The target, a DNA-binding transcriptional activator from Ferrovum sp. (possibly a single domain of it): MDNHKTGLQLAVGSRLIKLSRLYRREIDHRLTVFGVSDATAVPVMLIGRLGGGTRQVALAEEMGVEGPSLVRLLDQLSHAGLIERRDDPTDRRAKTVHLTPVGMNLAHKIDLAMIEIRNDLFAGVADADMAACIRVFDLLGKNLHKPPMHGPEEEK

The starting design, an 89-residue minibinder: MSLEELREKLREAVEKAEERIGSFKSPEEMMEFVASVFASLVEGKELTPQEREALEIYLRYLGQFANLLARRGGRATPEEAIEFLKALL

Modelled complex:
């Protein structure tokens, strides 16, 4: 029995859950200076990084959210004057998302602020350790997309 | 170079554009001038990875602003465009 390996699995799983919440809360706290809600700031920055004309489907995938949740968020951003949605001229069935000038200014400032926030949060973390974390997360992500195995079905 | 020094060089490029704002035929021409001066001010400087990322962010949004303004069919003036650009600083 390998109690060391079990302990590592439990510790990684526990930290993943806890740190996801704490990290998100800390980012939201540091971005309050821009006068926007936490639910607004990161999507606006992300739209800015992806560039003008990003399709809603691609944005939903990048954010890891379902389509209806994205639509509600985009409605909120549009009412705040930060984005516009347009029919895609190359595919009339698709809508694309565009930052307004105000939205671009906000996205730009948030994007720059994230450089310093990340520098603070990852202080003292070696590059090799960050690379190892990425490999672990990628493999866990692949395992999460696999169908679960069941006893009787394993024999087919 | 620090991130604040990089921002000050962008501010300097914007100020140079503002000094000759009447000479630009379009907001795109003004934005290209700003990008050119900014690149010149950082040319040959050793940049940390953070500074490199910040420079790429500045240049990306300068390009996006120029493209947005061009799509307005010349309705925006260089003067209006430079006010949006100053808000980045």
């Amino acid at each position: 029995m390998d109690n060391h390996k079990t302990g590592l699995q439990l510790a990684v799983g526990s930290r993943l859950i806890k740190l996801s919440r704490l990290y998100r809360r800390e980012i939201d706290h540091r971005l309050t200076v821009f006068g926007v809600s936490d639910a607004t700031a990161v999507p606006v920055m992300l739209i800015g990084r992806l560039g003008g004309g990003t399709r809603q489907v691609a944005l939903a995938e990048e954010m890891g959210v379902e389509g209806p949740s994205l639509v509600r968020l985009l409605d909120q951003l549009s009412h705040a004057g930060l984005i516009e949605r347009r029919d895609d001229p190359t595919d009339r069935r698709a809508k694309t998302v565009h930052l307004t000038p105000v939205g671009m200014n906000l996205a730009h400032k948030i994007d720059l602020a994230m450089i310093e926030i990340r520098n603070d949060l990852f202080a003292g973390v070696a590059d090799a350790d960050m690379a190892a974390c990425i490999r672990v997360f990628d493999l866990l992500g692949k395992n999460l997309h696999k169908p679960p195995m069941h006893g009787p079905e394993e024999e087919k | 170079m620090s991130l604040e020094e990089l921002r000050e060089k962008l501010r300097e490029a914007v100020e140079k554009a503002e000094e000759r704002i009447g000479s630009f035929k379009s907001p795109e021409e003004m934005m290209e001038f700003v990008a050119s001066v900014f690149a010149s001010l950082v040319e040959g400087k050793e940049l940390t990875p953070q500074e490199r990322e910040a420079l790429e962010i500045y240049l990306r949004y300068l390009g996006q602003f120029a493209n947005l303004l061009a799509r307005r069919g010349g309705r925006a003036t260089p003067e209006e465009a430079i006010e949006f650009l100053k808000a980045l600083l």

The site is mostly helical, comprising the target's stretch from P101 to N119 and the region around G48 and R49, with strand residues E84, R86 and L99 alongside. The binder meets it chiefly through helices 3 and 4. All structures here are generated by a model, and their binding effects are predicted rather than measured. Each round makes swaps in the incumbent, the best design so far.

## Round 1

Is predicted binding diminished in the I57N variant? Yes, greatly. The binder's I57, on helix 3, packs against the target's D111, L112 and I115. With asparagine the model cannot place the binder reliably, so the cause is unclear.

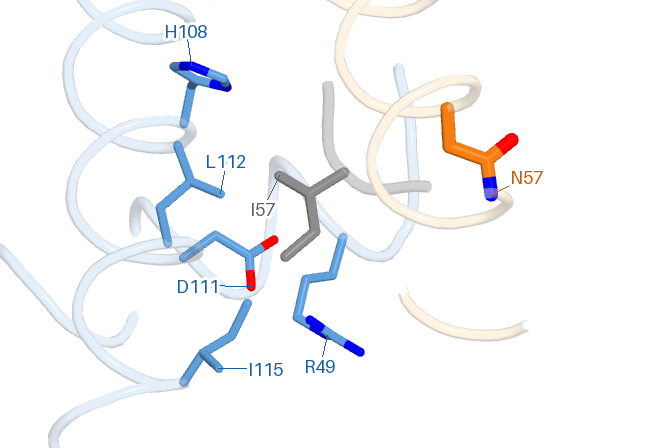
I57N laid onto the incumbent's pose near D111, L112 and I115, with the old side chain gray, the new one orange and target residues blue. Here and below, any dashes link polar atoms that lie close in one sampled model; only those that persist from model to model count as bonds in the text.

## Round 2

Does R60Y/L88H render the binder less effective in the model? Yes, far less, and its pose becomes uncertain. The binder's R60 forms a salt bridge with the target's D111, which tyrosine cannot do, while L88 on helix 4 rests against the target's N105 and H108. Either swap could be responsible.

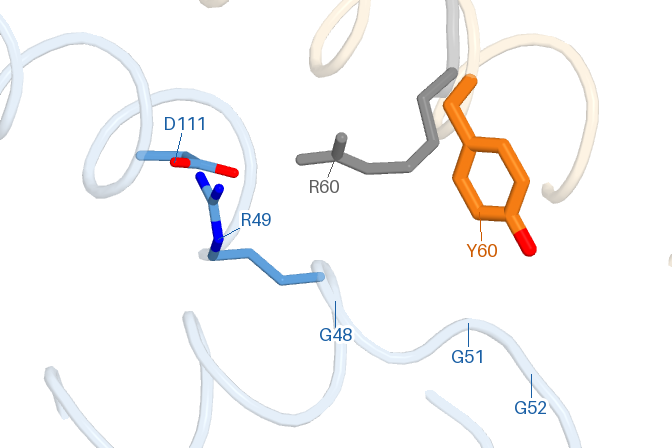
R60Y laid onto the incumbent's pose near the target's R49 and D111.

## Round 3

Suppose we introduce Y58R/Y61L: what happens to binding? It is predicted to fall sharply. On helix 3, Y58 lies against the target's H108 and L112, and Y61 against G48, A107 and H108. Losing these rings may remove useful packing, though no dependable pose emerges to show it.

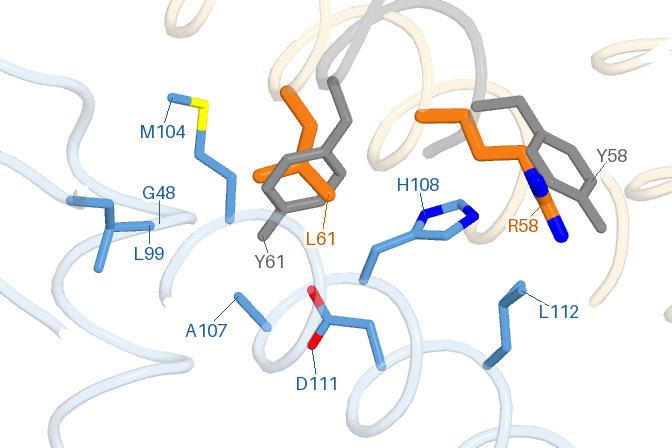
Y58R/Y61L with the target's G48, A107, H108 and L112.

## Round 4

Would E53I/F65I be expected to bind less well than the incumbent? Yes, weaker binding is predicted. Isoleucine can reproduce neither E53's salt bridge to the target's R118 nor F65's aromatic face against M104. The variant's placement is uncertain, and the effects cannot be separated.

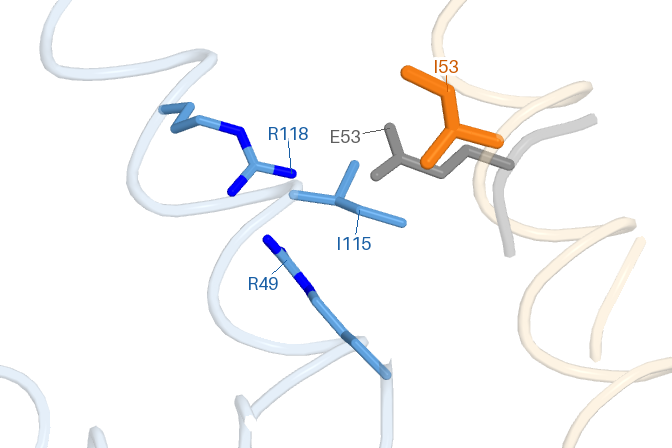
E53I with the target's R49, I115 and R118.

## Round 5

Is modelled binding diminished with Y61L/Q64R? Yes, severely, again without a trustworthy pose. Besides removing the ring at 61, this replaces Q64, which hydrogen-bonds to the backbone of the target's G48 and touches M104. Y61L has now featured in two large drops, but never alone.

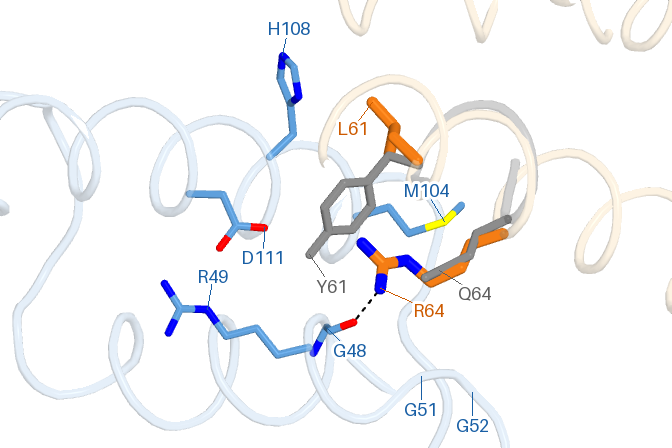
Y61L/Q64R with the target's G48, R49, M104 and H108.

## Round 6

Does Q50M/L88F make the binder less effective? No, it is predicted to be about equally effective, and the starting design stays. M50 keeps the glutamine's contacts with the target's I115 and N119 and adds E116, while F88 keeps H108 but leaves N105. The gain and loss may offset each other.

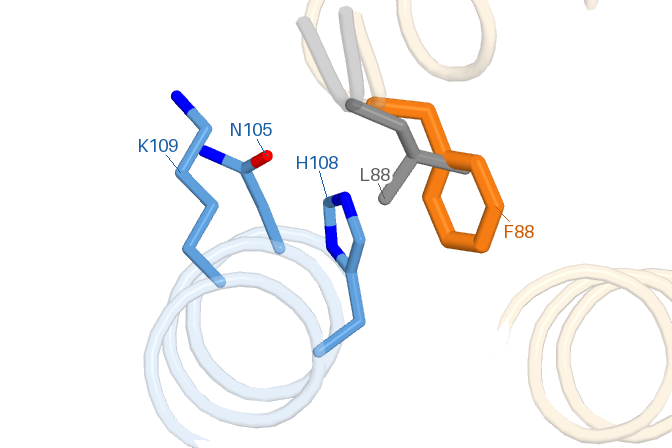
L88F with the target's N105, H108 and K109.

## Round 7

What happens to binding if we introduce I57S? Predicted binding increases greatly, and this variant becomes the incumbent. Serine gives up isoleucine's packing on the target's L112 and I115 but hydrogen-bonds to H108 and D111. Elsewhere, the binder's L3 leaves E116 and Y58 leaves L112.

Since asparagine fares so poorly here, polarity alone is evidently insufficient. A small side chain with a well-placed hydroxyl seems to suit this spot.

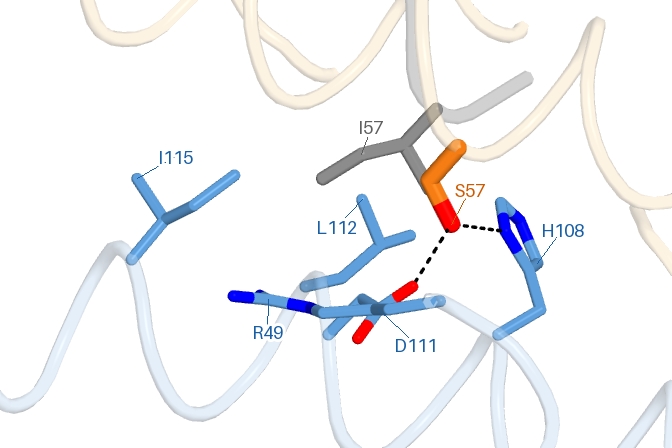
I57S with the target's H108, D111, L112 and I115.

## Round 8

Would L68E be expected to bind less well than the incumbent? No, comparable binding is expected, and the swap is not kept. On helix 3, it trades packing against the target's P101 for a salt bridge to R86. The glutamate also sits near the target's negative E84, which may cancel the benefit.

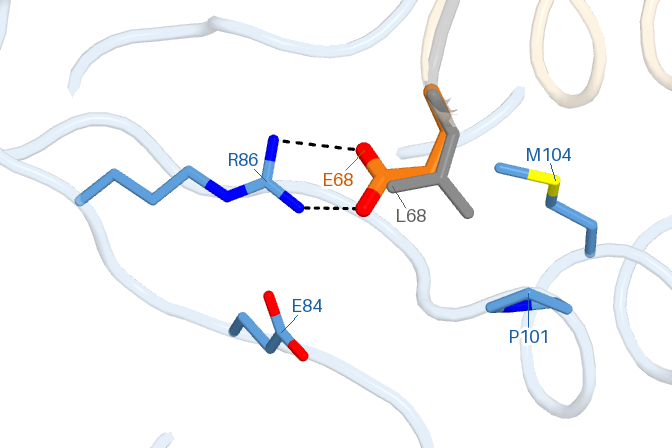
L68E with the target's E84, R86 and P101.

## Round 9

Is computed binding diminished in the Y58K variant? Yes, by a wide margin. Lysine still touches the target's H108, but on helix 4 the binder's F84 loses M104 and L88 loses H108. A flexible, charged side chain may support the neighboring packing less well than a ring.

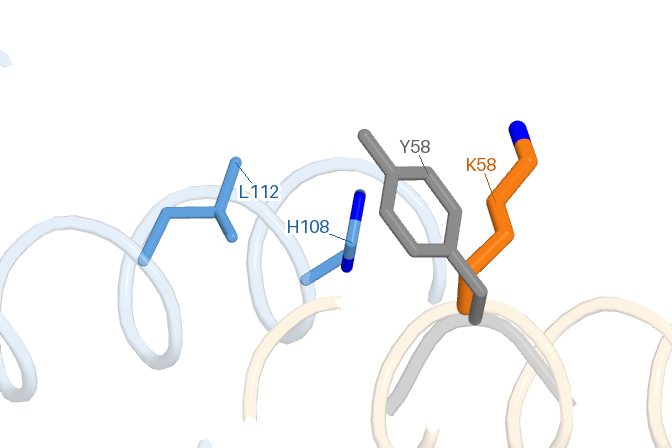
Y58K with the target's H108 and L112.

## Round 10

Does Y58L/R71Q render the binder less effective? No, the prediction is about level, so the incumbent stands. Leucine preserves packing on the target's H108, suggesting that position 58 need not be aromatic. Q71 replaces a like-charge encounter with the target's R86 by a hydrogen bond, which could mask a cost at 58.

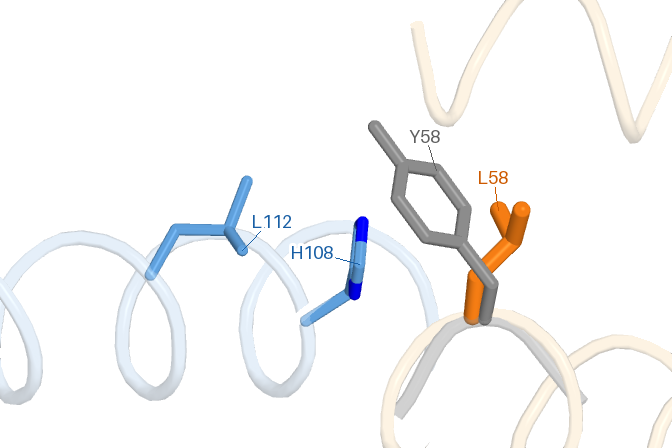
Y58L with the target's H108 and L112.

## Round 11

Suppose we introduce S57I/R71E: how does binding respond? It decreases in the model. The restored isoleucine packs on the target's H108, D111, L112 and I115 but lacks serine's hydrogen bonds. E71 forms a salt bridge with R86, Y58 regains L112, and Y61 hydrogen-bonds to D111. Given round 7, losing the serine probably outweighs these additions.

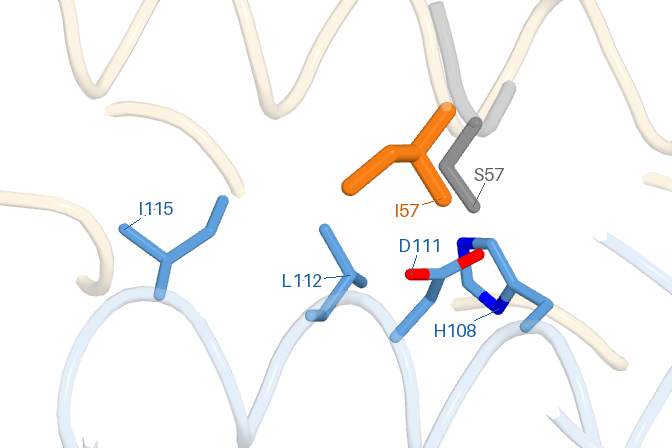
S57I with the target's H108, D111, L112 and I115.

## Round 12

Is weaker binding predicted for L3V? No, similar binding is expected, and the incumbent remains. L3, on helix 1, only grazes the target's I115, and valine makes no lasting contact, so there is apparently little to lose.

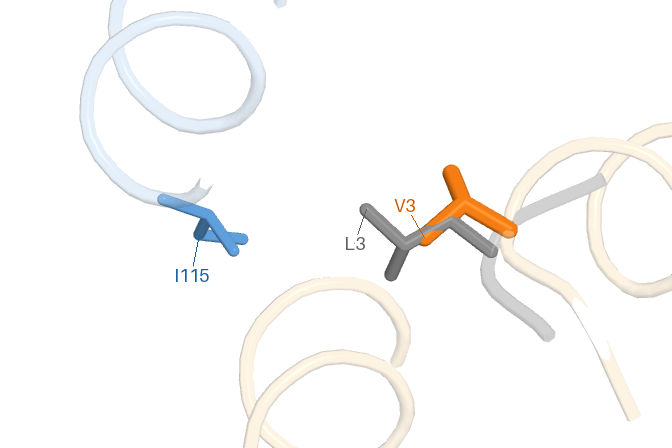
L3V with the target's I115.

## Round 13

Is predicted binding diminished with E53Q/R60S? Yes, heavily. Q53 still packs on the target's I115 but loses the salt bridge to R118. S60 makes no sustained contact, giving up arginine's bridge to D111 and its packing on R49. The charge pairing appears valuable, though neither swap is isolated.

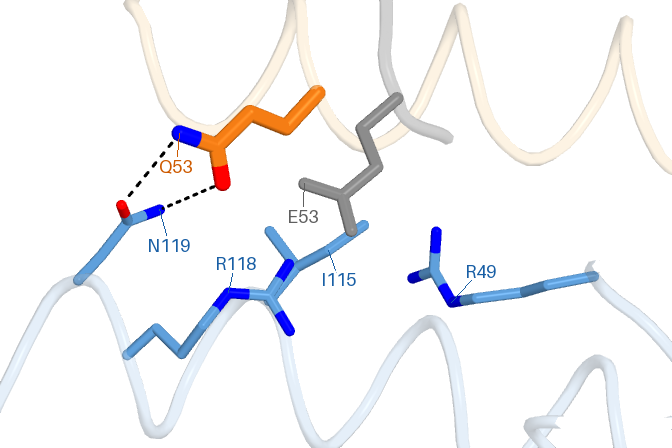
E53Q with the target's R49, I115, R118 and N119.

## Round 14

Does Y58T leave the binder less effective? Yes, it is predicted to be less effective. Threonine hydrogen-bonds to the target's H108 where tyrosine packs against it. Together with the lysine and leucine variants, this suggests that position 58 prefers a sizeable, uncharged packing surface.

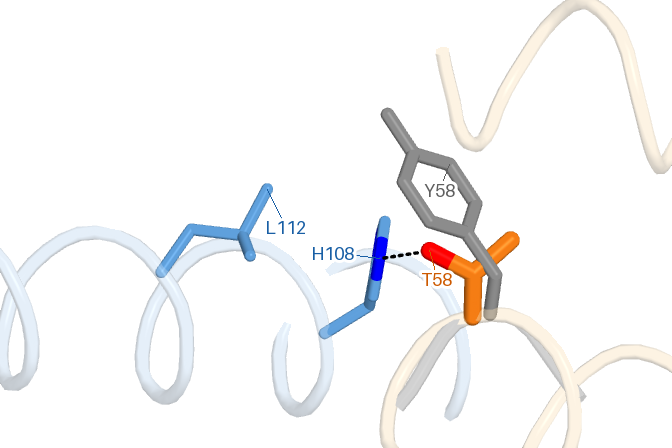
Y58T with the target's H108 and L112.

## Round 15

What happens to binding with Q64M/L68E? Predicted binding increases, and both swaps enter the incumbent. M64 loses glutamine's hydrogen bond to the target's G48 backbone but packs on G48, G51, L99 and M104, a patch suited to a flexible, nonpolar side chain. E68 again exchanges P101 for a salt bridge with R86. Because L68E alone makes little difference, methionine probably drives the gain, although the swaps may cooperate.

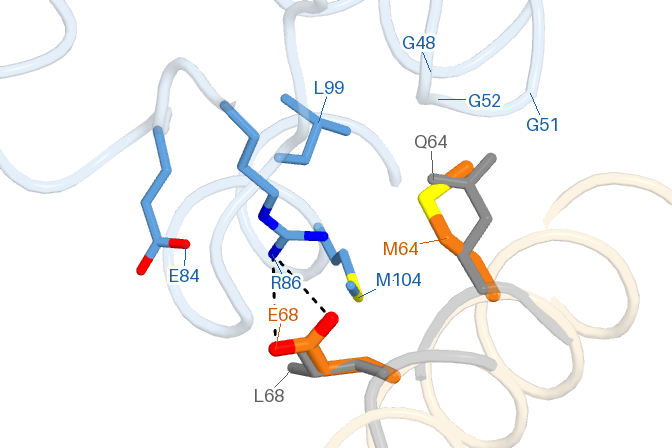
Q64M/L68E with the target's G48, G51, R86, L99 and M104.

## Round 16

Would S57H be expected to bind less well than the incumbent? Yes, much weaker binding is predicted, and the serine stays. Histidine touches the target's D111 but loses the hydrogen bonds to it and H108. The binder's E53 also loses a salt bridge to R49. New contacts from Y58 to L112, R60 to the G48 backbone and Y61 to D111 evidently do not compensate. Histidine may be too bulky to sit as serine does.

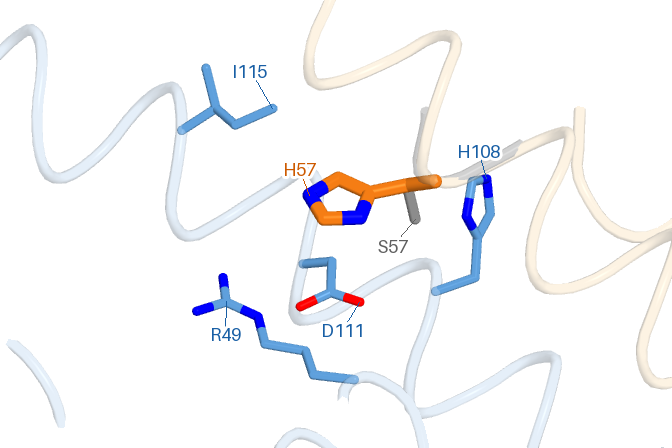
S57H with the target's R49, H108, D111 and I115.

## What this target wants

The best design is I57S/Q64M/L68E, predicted to bind far better than the start through a confidently modelled interface: MSLEELREKLREAVEKAEERIGSFKSPEEMMEFVASVFASLVEGKELTPQEREALESYLRYLGMFANELARRGGRATPEEAIEFLKALL

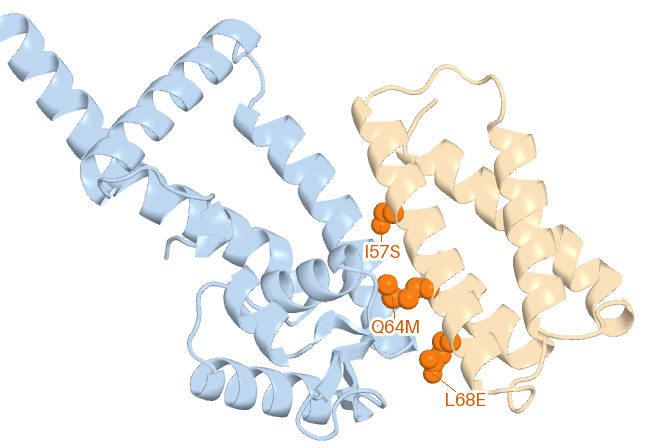
The final complex, with the target pale blue, the binder pale orange and the side chains changed from the start as orange spheres.

The predictions favor an interface carried by the binder's helix 3. The clearest preference is serine at 57, hydrogen-bonding to the target's H108 and D111; isoleucine, asparagine and histidine all do much worse. Position 58 favors tyrosine, or possibly leucine, against H108, rather than lysine or threonine. Methionine appears to suit position 64, facing the target's L99 and M104.

On the evidence of paired swaps, the predictions also favor keeping the binder's E53 opposite R49 and R118, R60 opposite D111, and the rings of Y61 and F65 against M104. Helix 4 adds nonpolar packing through F84 and L88. Positions 3, 50, 68 and 71 seem more forgiving, and a new polar link to the target's R86 brings no clear gain by itself. Above all, the predictions warn against larger side chains at 57, lysine at 58 and removing the charges at 53 and 60 together.